The target is ferrous iron transport protein A from Neobittarella massiliensis.

Target sequence: MRAKELPARTLRDLRPGQSGRVGEVGGSGPLRTRLLELGLTPGVRVLVKKVAPFGDPIEISLRGYVLSLRKSQAQEITLAGR

Starting antibody Fv, numbered sequentially along each chain: VH: EVQLVESGGGLVKPGGSLKLSCTASGFTFSSYFMSWVRQTPEKRLEWVAFINPSGSLAYYPDTVKGRFTISRDNAENTLYLQMSSLKSEDTAIYYCAREFKIFYDYWGLGTTLTVSS VL: DIQMTQSPSSLSASLGGRVTITCKASQDVFEDLAWYQHKPGKGPRLLIHYASSLQPGIPSRFSGSGSGRDYSFSISNLEPEDVATYYCLQSDGPSSFGAGTKLELK

Predicted starting complex, target first:
């Protein structure tokens, strides 16, 4: 058992310089629709670039552009394999 | 069944403007990210514009940023590319492309823009 | 910007033969790579996505492989309808294509 570090389960769990693929997008209907509209769709690779001085929001890169995402939004995005 | 039909190409002088259209059928247009991709006379393929399903987010490479505007009318199942300040380098066949899992799975036949004095 | 170096620029092969085309990315693209067939007067046709996954309806004589920066595409048992130009596409960053490979049959 590897108890020292748990694998990232949502986009919120990624540290600066880490990436993951979007698995599922959760949340309420309006929140889910907004996240999908921003391009956070299943299969897209997302890189966490940096975290703001107060720990929120996080800056991410996807599809060749950059977005700011709140931790509450990032926790709704599960990571898929690969 | 999925069809994308581009139109509006033609001959334009440098500095001119032209608007391309792409009509979609056979799928729920309003649910898809869409792009314009062009093929230059040298047979290179270049992405030139990207738009989200609602039309609220658009992105461009630096080569066309500020000169090209992608838009969509979901009620009319139509994608647009407004081009201005055209240059000879913009001469190309312009394709409308549908996104599926970050790749372009369906393309139209293209419409040709020629920018020449 | 991610540059895709595609090789060769052209090739000629016999019916029933096998060809291989390569693309090398300027940085890791994490298998966000597709292969397209393009014939004059038509739009490009998606053959392979995610480096190795065959699109539905595409014959299994088309295949793709690779990871990191290095990707390969092969056609076995060449047929007359395979005469076309082939392109790789990376979609990890802003989409960019290889320069293309023109395939002819001799």
């Amino acid at each position: 058992m590897r108890a020292k570090e748990l694998p990232a389960r949502t986009l919120r769990d990624l540290r600066p310089g880490q990436s993951g693929r979007v698995g599922e997008v959760g949340g309420s209907g309006p929140l889910r629709t907004r996240l999908l509209e921003l391009g956070l769709t299943p299969g897209v690779r997302v890189l966490v670039k940096k975290v703001a001085p107060f720990g929120d929001p996080i800056e991410i890169s996807l599809r060749g552009y950059v977005l700011s995402l709140r931790k509450s939004q990032a926790q709704e995005i599960t990571l898929a394999g690969r | 069944e999925v069809q994308l039909v581009e139109s509006g190409g033609g001959l334009v002088k440098p500095g001119g403007s032209l608007k391309l259209s792409c009509t979609a059928s056979g799928f729920t247009f309003s649910s898809y990210f869409m792009s314009w991709v062009r093929q230059t006379p040298e047979k290179r393929l270049e992405w030139v514009a990207f738009i989200n399903p609602s039309g609220s987010l658009a992105y461009y490479p630096d080569t066309v940023k500020g000169r090209f505007t992608i838009s969509r009318d979901n009620a009319e199942n139509t994608l647009y590319l407004q081009m201005s300040s055209l240059k000879s380098e913009d001469t190309a066949i312009y394709y409308c492309a549908r996104e599926f899992k970050i790749f372009y799975d369906y393309w139209g036949l293209g419409t040709t823009l020629t920018v020449s004095s | 910007d991610i540059q895709m170096t595609q090789s060769p620029s052209s090739l000629s092969a016999s019916l029933g033969g096998r060809v291989t085309i390569t693309c090398k990315a300027s940085q890791d693209v994490f298998e966000d790579l597709a292969w397209y067939q393009h014939k004059p007067g038509k739009g490009p046709r998606l053959l392979i996505h995610y480096a190795s996954s065959l699109q539905p309806g595409i014959p299994s004589r088309f295949s793709g492989s690779g990871s990191g920066r290095d990707y390969s595409f092969s056609i076995s048992n060449l047929e007359p309808e395979d005469v076309a130009t082939y392109y790789c596409l990376q979609s990890d960053g802003p989409s960019s294509f290889g320069a293309g490979t023109k395939l002819e049959l001799k």

All structures and binding outcomes here are computed predictions, not laboratory measurements.

With heavy F50Y and S56Y and light F30I, the complex is likely far looser than with the starting design. Originally, heavy Phe50 rests against target Tyr65, heavy Ser56 grazes target Glu37, and light Phe30 meets target Arg21 and Arg45. The candidate cannot be placed reliably, so the cause is unclear, and the start remains the working design.

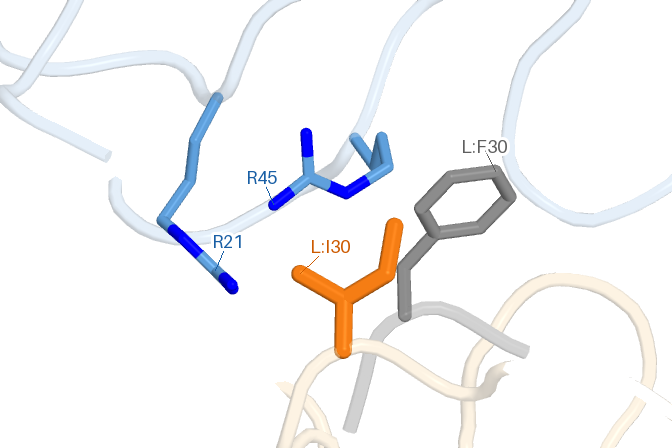
Light F30I beside target Arg21 and Arg45, with the old side chain gray, the new one orange and target residues blue. Dashes in these pictures mark polar contacts in a single prediction; only those that persist from model to model count as bonds in the text.

For heavy F33L, F50K and E99Q, predicted binding suffers badly. These mutations remove aromatic rings lying against target Glu37, Gly39 and Tyr65, and neutralize the acid paired with target Arg63. No dependable structure emerges to separate their effects.

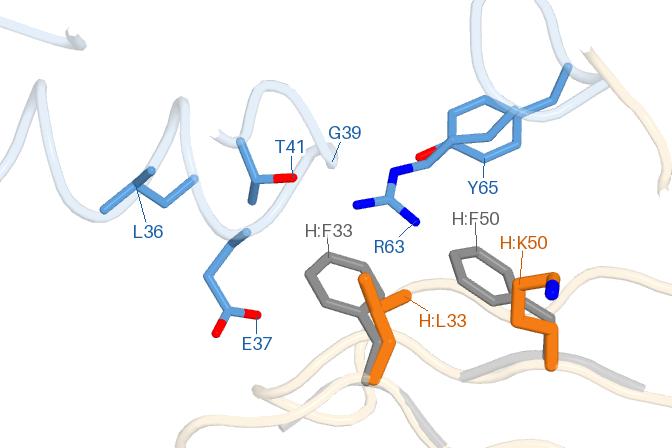
Heavy F33L and F50K, overlaid on the earlier pose, with target Leu36, Glu37, Gly39, Thr41, Arg63 and Tyr65.

Heavy F50Y with light E31N and P94V is predicted to underperform the working design. The new heavy Tyr50 hydrogen-bonds to the backbone of target Arg63, but light Tyr50 loses its bond to target Gly43, and light Val94 only brushes target Gly64, where proline sat snugly. The losses may outweigh the gain.

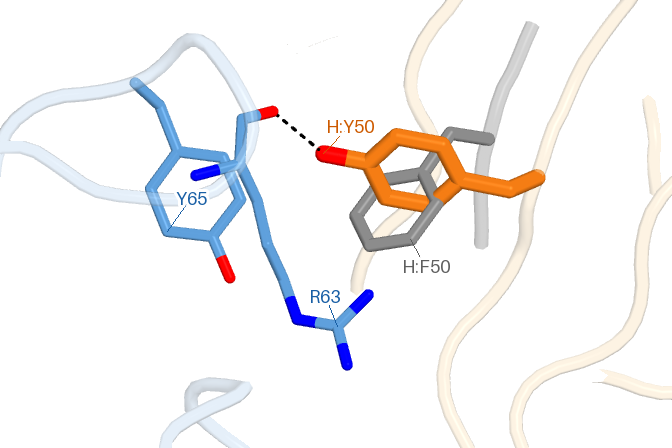
Heavy F50Y with target Arg63 and Tyr65.

If heavy S54Q and light E31D and Y50H are made, binding is probably compromised. Light Asp31 gains a salt bridge to target Arg82, but heavy Gln54 and light His50 give up hydrogen bonds to target Glu37 and Gly43, respectively. The added charge pair apparently cannot compensate.

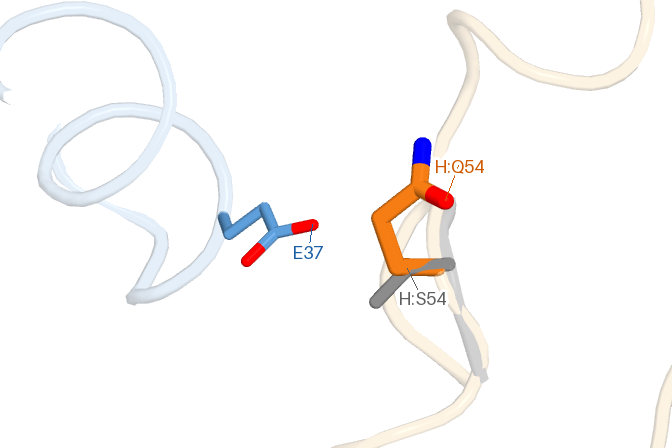
Heavy S54Q with target Glu37.

The candidate bearing heavy N52I and light D32A likely forms a much looser complex. Its arrangement is uncertain, but nonpolar side chains can reproduce neither the hydrogen bonds from heavy Asn52 to target Glu37 nor the salt bridge from light Asp32 to target Arg21.

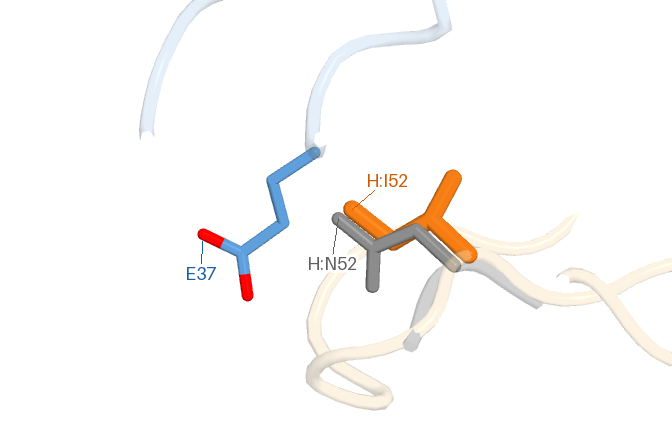
Heavy N52I with target Glu37.

As for heavy L57W with light F30D and D92Y, modelled binding drops sharply. Heavy Leu57 normally touches target Leu38, while light Phe30 lies against target Arg45 and light Asp92 pairs with its charge. Losing that salt bridge may contribute, though the new contacts cannot be established.

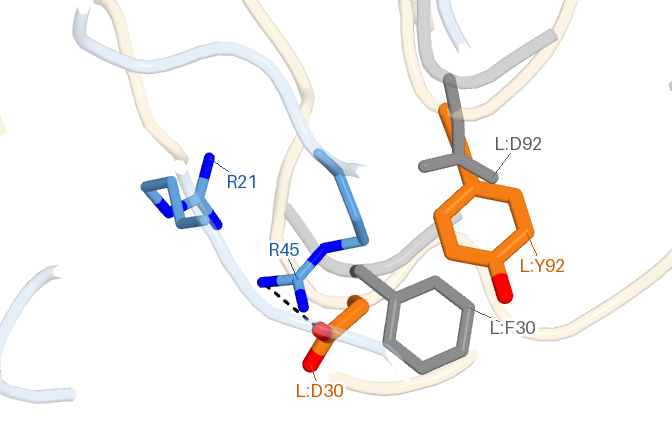
Light F30D and D92Y with target Arg21 and Arg45.

Light E31K and D92W are expected to fall far short of the working design. Again the acid facing target Arg45 disappears, and a positive charge now replaces a negative one near target Arg82. Poor charge matching is plausible, but there is no trustworthy pose to confirm it.

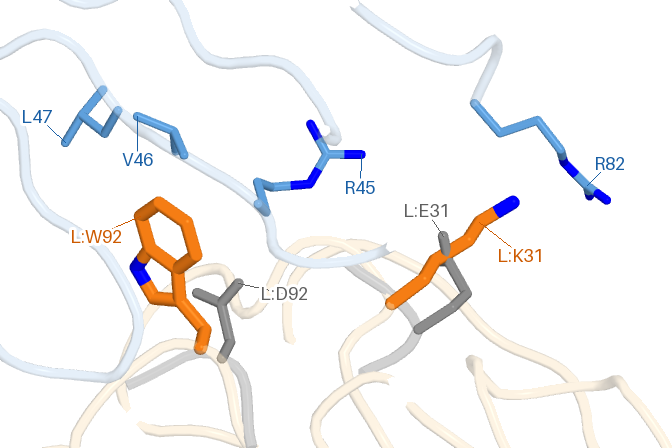
Light D92W and E31K with target Arg45, Val46, Leu47 and Arg82.

Making heavy F33M with light S91A and P94R is predicted to weaken binding. Heavy Met33 keeps contact with target Gly39 but trades Glu37 for Arg63. Light Arg94 sits against target Gly64 as proline did, and light residue 91 still lacks a steady contact. These small shifts do not clearly explain the result.

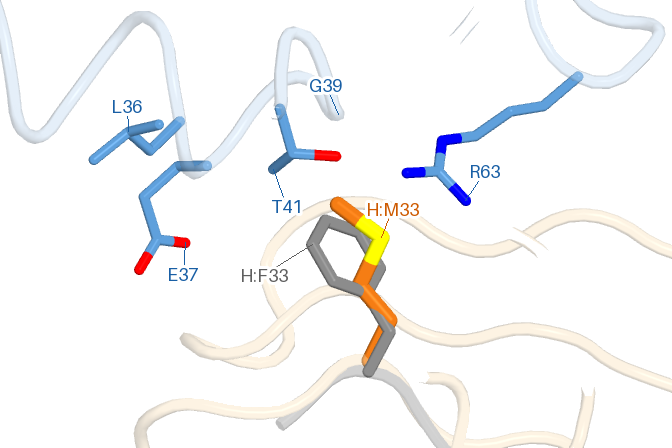
Heavy F33M with target Leu36, Glu37, Gly39, Thr41 and Arg63.

With heavy N52L and S56A, the complex is likely far looser. Heavy Ser56 only skims target Glu37, whereas heavy Asn52 hydrogen-bonds to it. Leucine is similar in size to asparagine but lacks its amide, making that swap the stronger suspect, although the candidate's placement is unresolved.

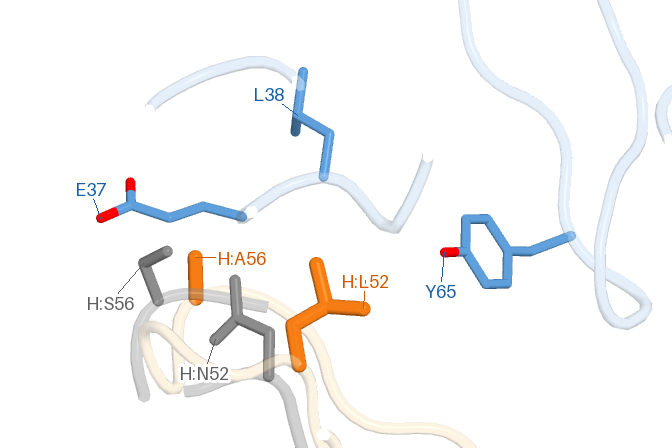
Heavy N52L and S56A with target Glu37, Leu38 and Tyr65.

For heavy F100K with light S91V and P94R, predicted binding improves. Neither heavy residue 100 nor light residue 91 steadily touches the target, before or after. Light Arg94 stays against target Gly64, and heavy Phe33 gains contact with target Thr41. Since P94R also appeared in a weaker candidate, indirect effects on the loops may matter. All three mutations enter the working design.

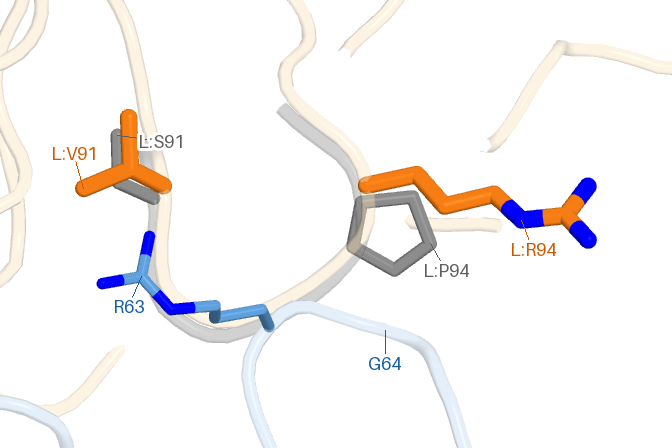
Light P94R and S91V with target Arg63 and Gly64.

Heavy P53F with light G93S is predicted to outperform the working design. Where proline touched only target Glu37, heavy Phe53 also reaches Leu36 and bonds to Glu37 through its own backbone. A broad ring plausibly covers this helix better. Light Ser93 remains peripheral, but neighboring Arg94 gains a backbone-to-backbone hydrogen bond with target Arg63. Both mutations are kept.

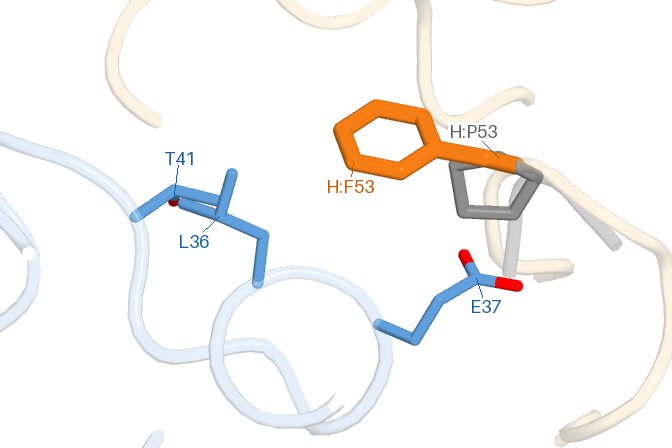
Heavy P53F with target Leu36, Glu37 and Thr41.

If heavy F33N and Y59M and light R94F are made, binding is expected to improve. Heavy Asn33 largely withdraws from target Gly39, Thr41 and Arg63, while heavy Met59 preserves contact with target Tyr65. Heavy Phe53 now reaches target Thr33, although it and heavy Ser54 lose their backbone bonds to target Glu37. Light Phe94 keeps the bond to target Arg63 and settles against Gly64; removing a positive charge beside that arginine may help. All three carry forward, their individual contributions unknown.

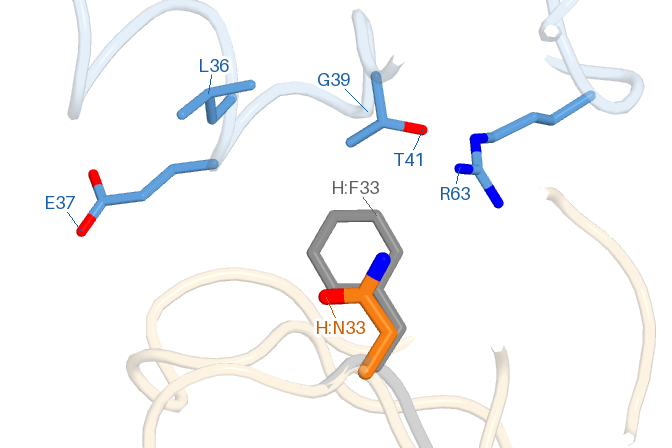
Heavy F33N with target Leu36, Glu37, Gly39, Thr41 and Arg63.

Heavy L57V with light F94D likely gives a far looser complex. Heavy Leu57 was already marginal, but light Asp94 loses phenylalanine's hold on target Arg63 and Gly64. Placing an acid near an arginine does not guarantee a salt bridge.

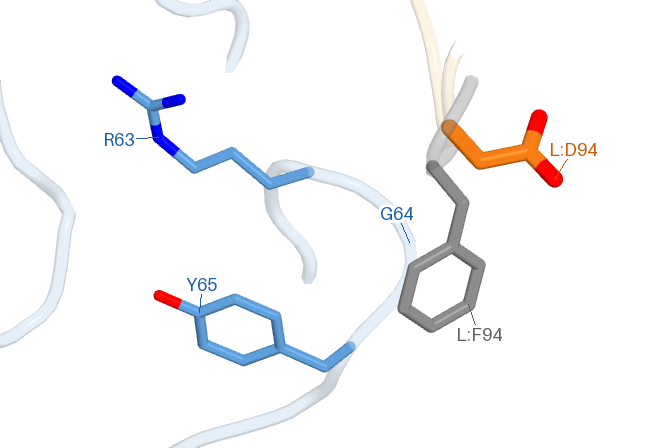
Light F94D with target Arg63, Gly64 and Tyr65.

In the case of heavy S56Y with light S93T and F94R, computed binding suffers greatly. The first two positions remain at the fringe. Light Arg94 retains the backbone bond to target Arg63 but leaves Gly64, and heavy Phe53 leaves target Thr33. This is consistent with phenylalanine suiting light position 94 better than arginine.

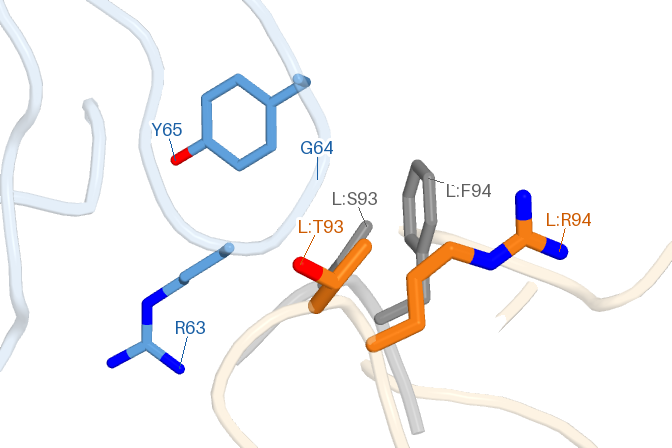
Light F94R and S93T with target Arg63, Gly64 and Tyr65.

Heavy I102V with light F30E and S93G is predicted to trail the working design. Heavy Val102 still meets target Val44, and light Glu30 keeps phenylalanine's contacts without forming a salt bridge. Despite gains elsewhere, heavy Phe53 slips off target Thr33 and light Phe94 loses its bond to target Arg63, perhaps because the adjacent glycine loosens its loop.

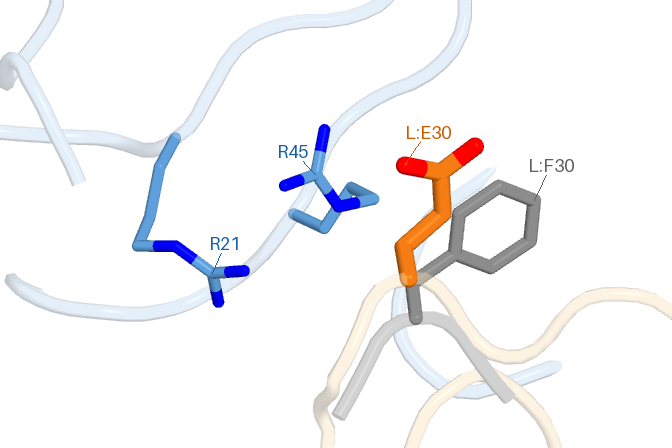
Light F30E with target Arg21 and Arg45.

Introducing heavy N52H and light E31L is expected to compromise binding severely. Heavy His52 bonds to the target backbone at Leu36 instead of Glu37, and heavy Phe53 and Ser54 lose contacts along that helix, suggesting that the larger side chain displaces the loop. Light Leu31 also forfeits the salt bridge that glutamate now makes with target Arg82.

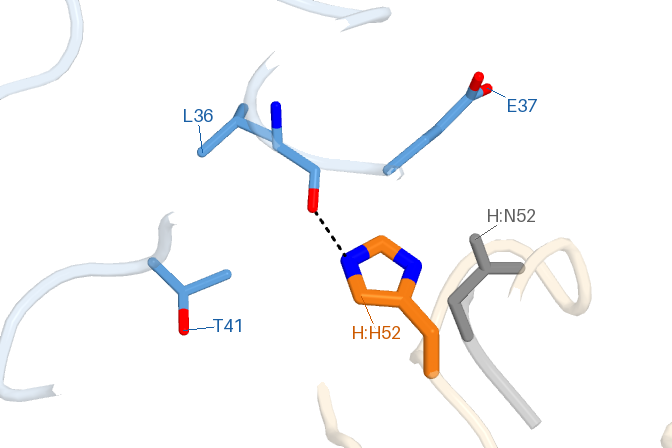
Heavy N52H with target Leu36, Glu37 and Thr41.

With heavy I102S and light F30S and F94H, the complex is likely looser. Heavy Ser102 exchanges nonpolar contact with target Val44 for hydrogen bonds to the backbone there and at Gly43. Light Ser30 preserves the old contacts, but light Tyr50 and His94 lose their bonds to target Gly43 and Arg63, respectively. The new bonds seem not to repay these losses.

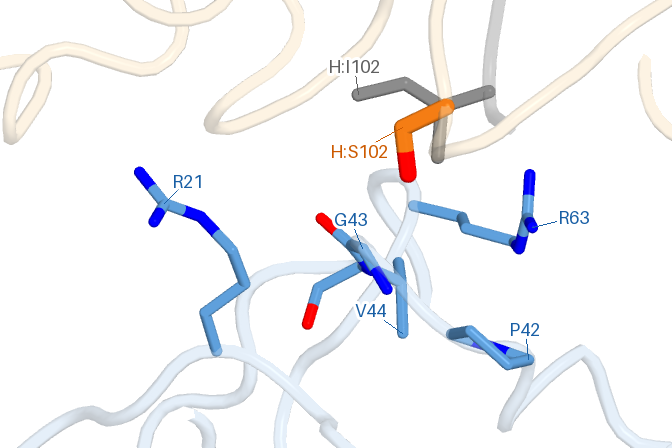
Heavy I102S with target Arg21, Pro42, Gly43, Val44 and Arg63.

For heavy S56A and I102M with light S93L, predicted binding falls steeply. Heavy Ala56 closes on target Glu37, and heavy Met102 spreads beyond target Val44 to Gly43 and Arg63, while light Leu93 stays peripheral. Light Tyr50 loses its bond to target Gly43, possibly through crowding. More contact need not mean a better fit.

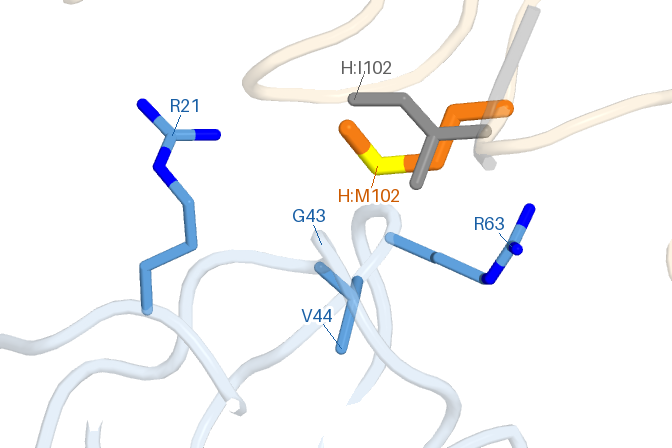
Heavy I102M with target Arg21, Gly43, Val44 and Arg63.

The best design carries heavy F33N, P53F, Y59M and F100K with light S91V, G93S and P94F. It is predicted to bind far better than the start, with a confidently modelled interface.

Final sequence: VH: EVQLVESGGGLVKPGGSLKLSCTASGFTFSSYNMSWVRQTPEKRLEWVAFINFSGSLAMYPDTVKGRFTISRDNAENTLYLQMSSLKSEDTAIYYCAREKKIFYDYWGLGTTLTVSS VL: DIQMTQSPSSLSASLGGRVTITCKASQDVFEDLAWYQHKPGKGPRLLIHYASSLQPGIPSRFSGSGSGRDYSFSISNLEPEDVATYYCLQVDSFSSFGAGTKLELK

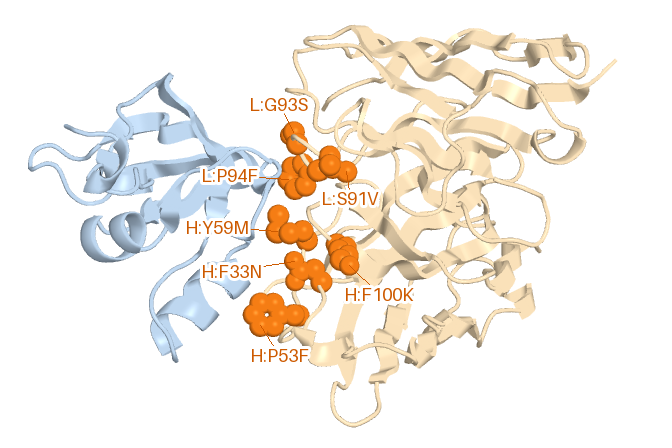
The final complex, with the target pale blue, the binder pale orange and side chains that differ from the start as orange spheres.

Against this target, the predictions favor acids facing its arginines: heavy Glu99 for Arg63, and light Glu31, Asp32 and Asp92 for Arg82, Arg21 and Arg45, respectively. Along the target helix, they favor compact hydrogen-bonding residues, heavy Asn52 and Ser54, at Glu37, with aromatic heavy Phe53 covering Thr33 and Leu36. Nonpolar heavy Met59 and Ile102 suit target Tyr65 and Val44. Light-chain aromatics complete the interface: Phe30 against target Arg45, Tyr50 bonding to target Gly43, and Phe94 beside target Arg63 and Gly64.

Because the mutations come in groups, each preference is an inference. The predictions argue against removing those acids, placing nonpolar or larger residues at heavy 52, replacing heavy Ile102 or light Phe94, and gaining new contacts at the expense of established hydrogen bonds to the target's backbone.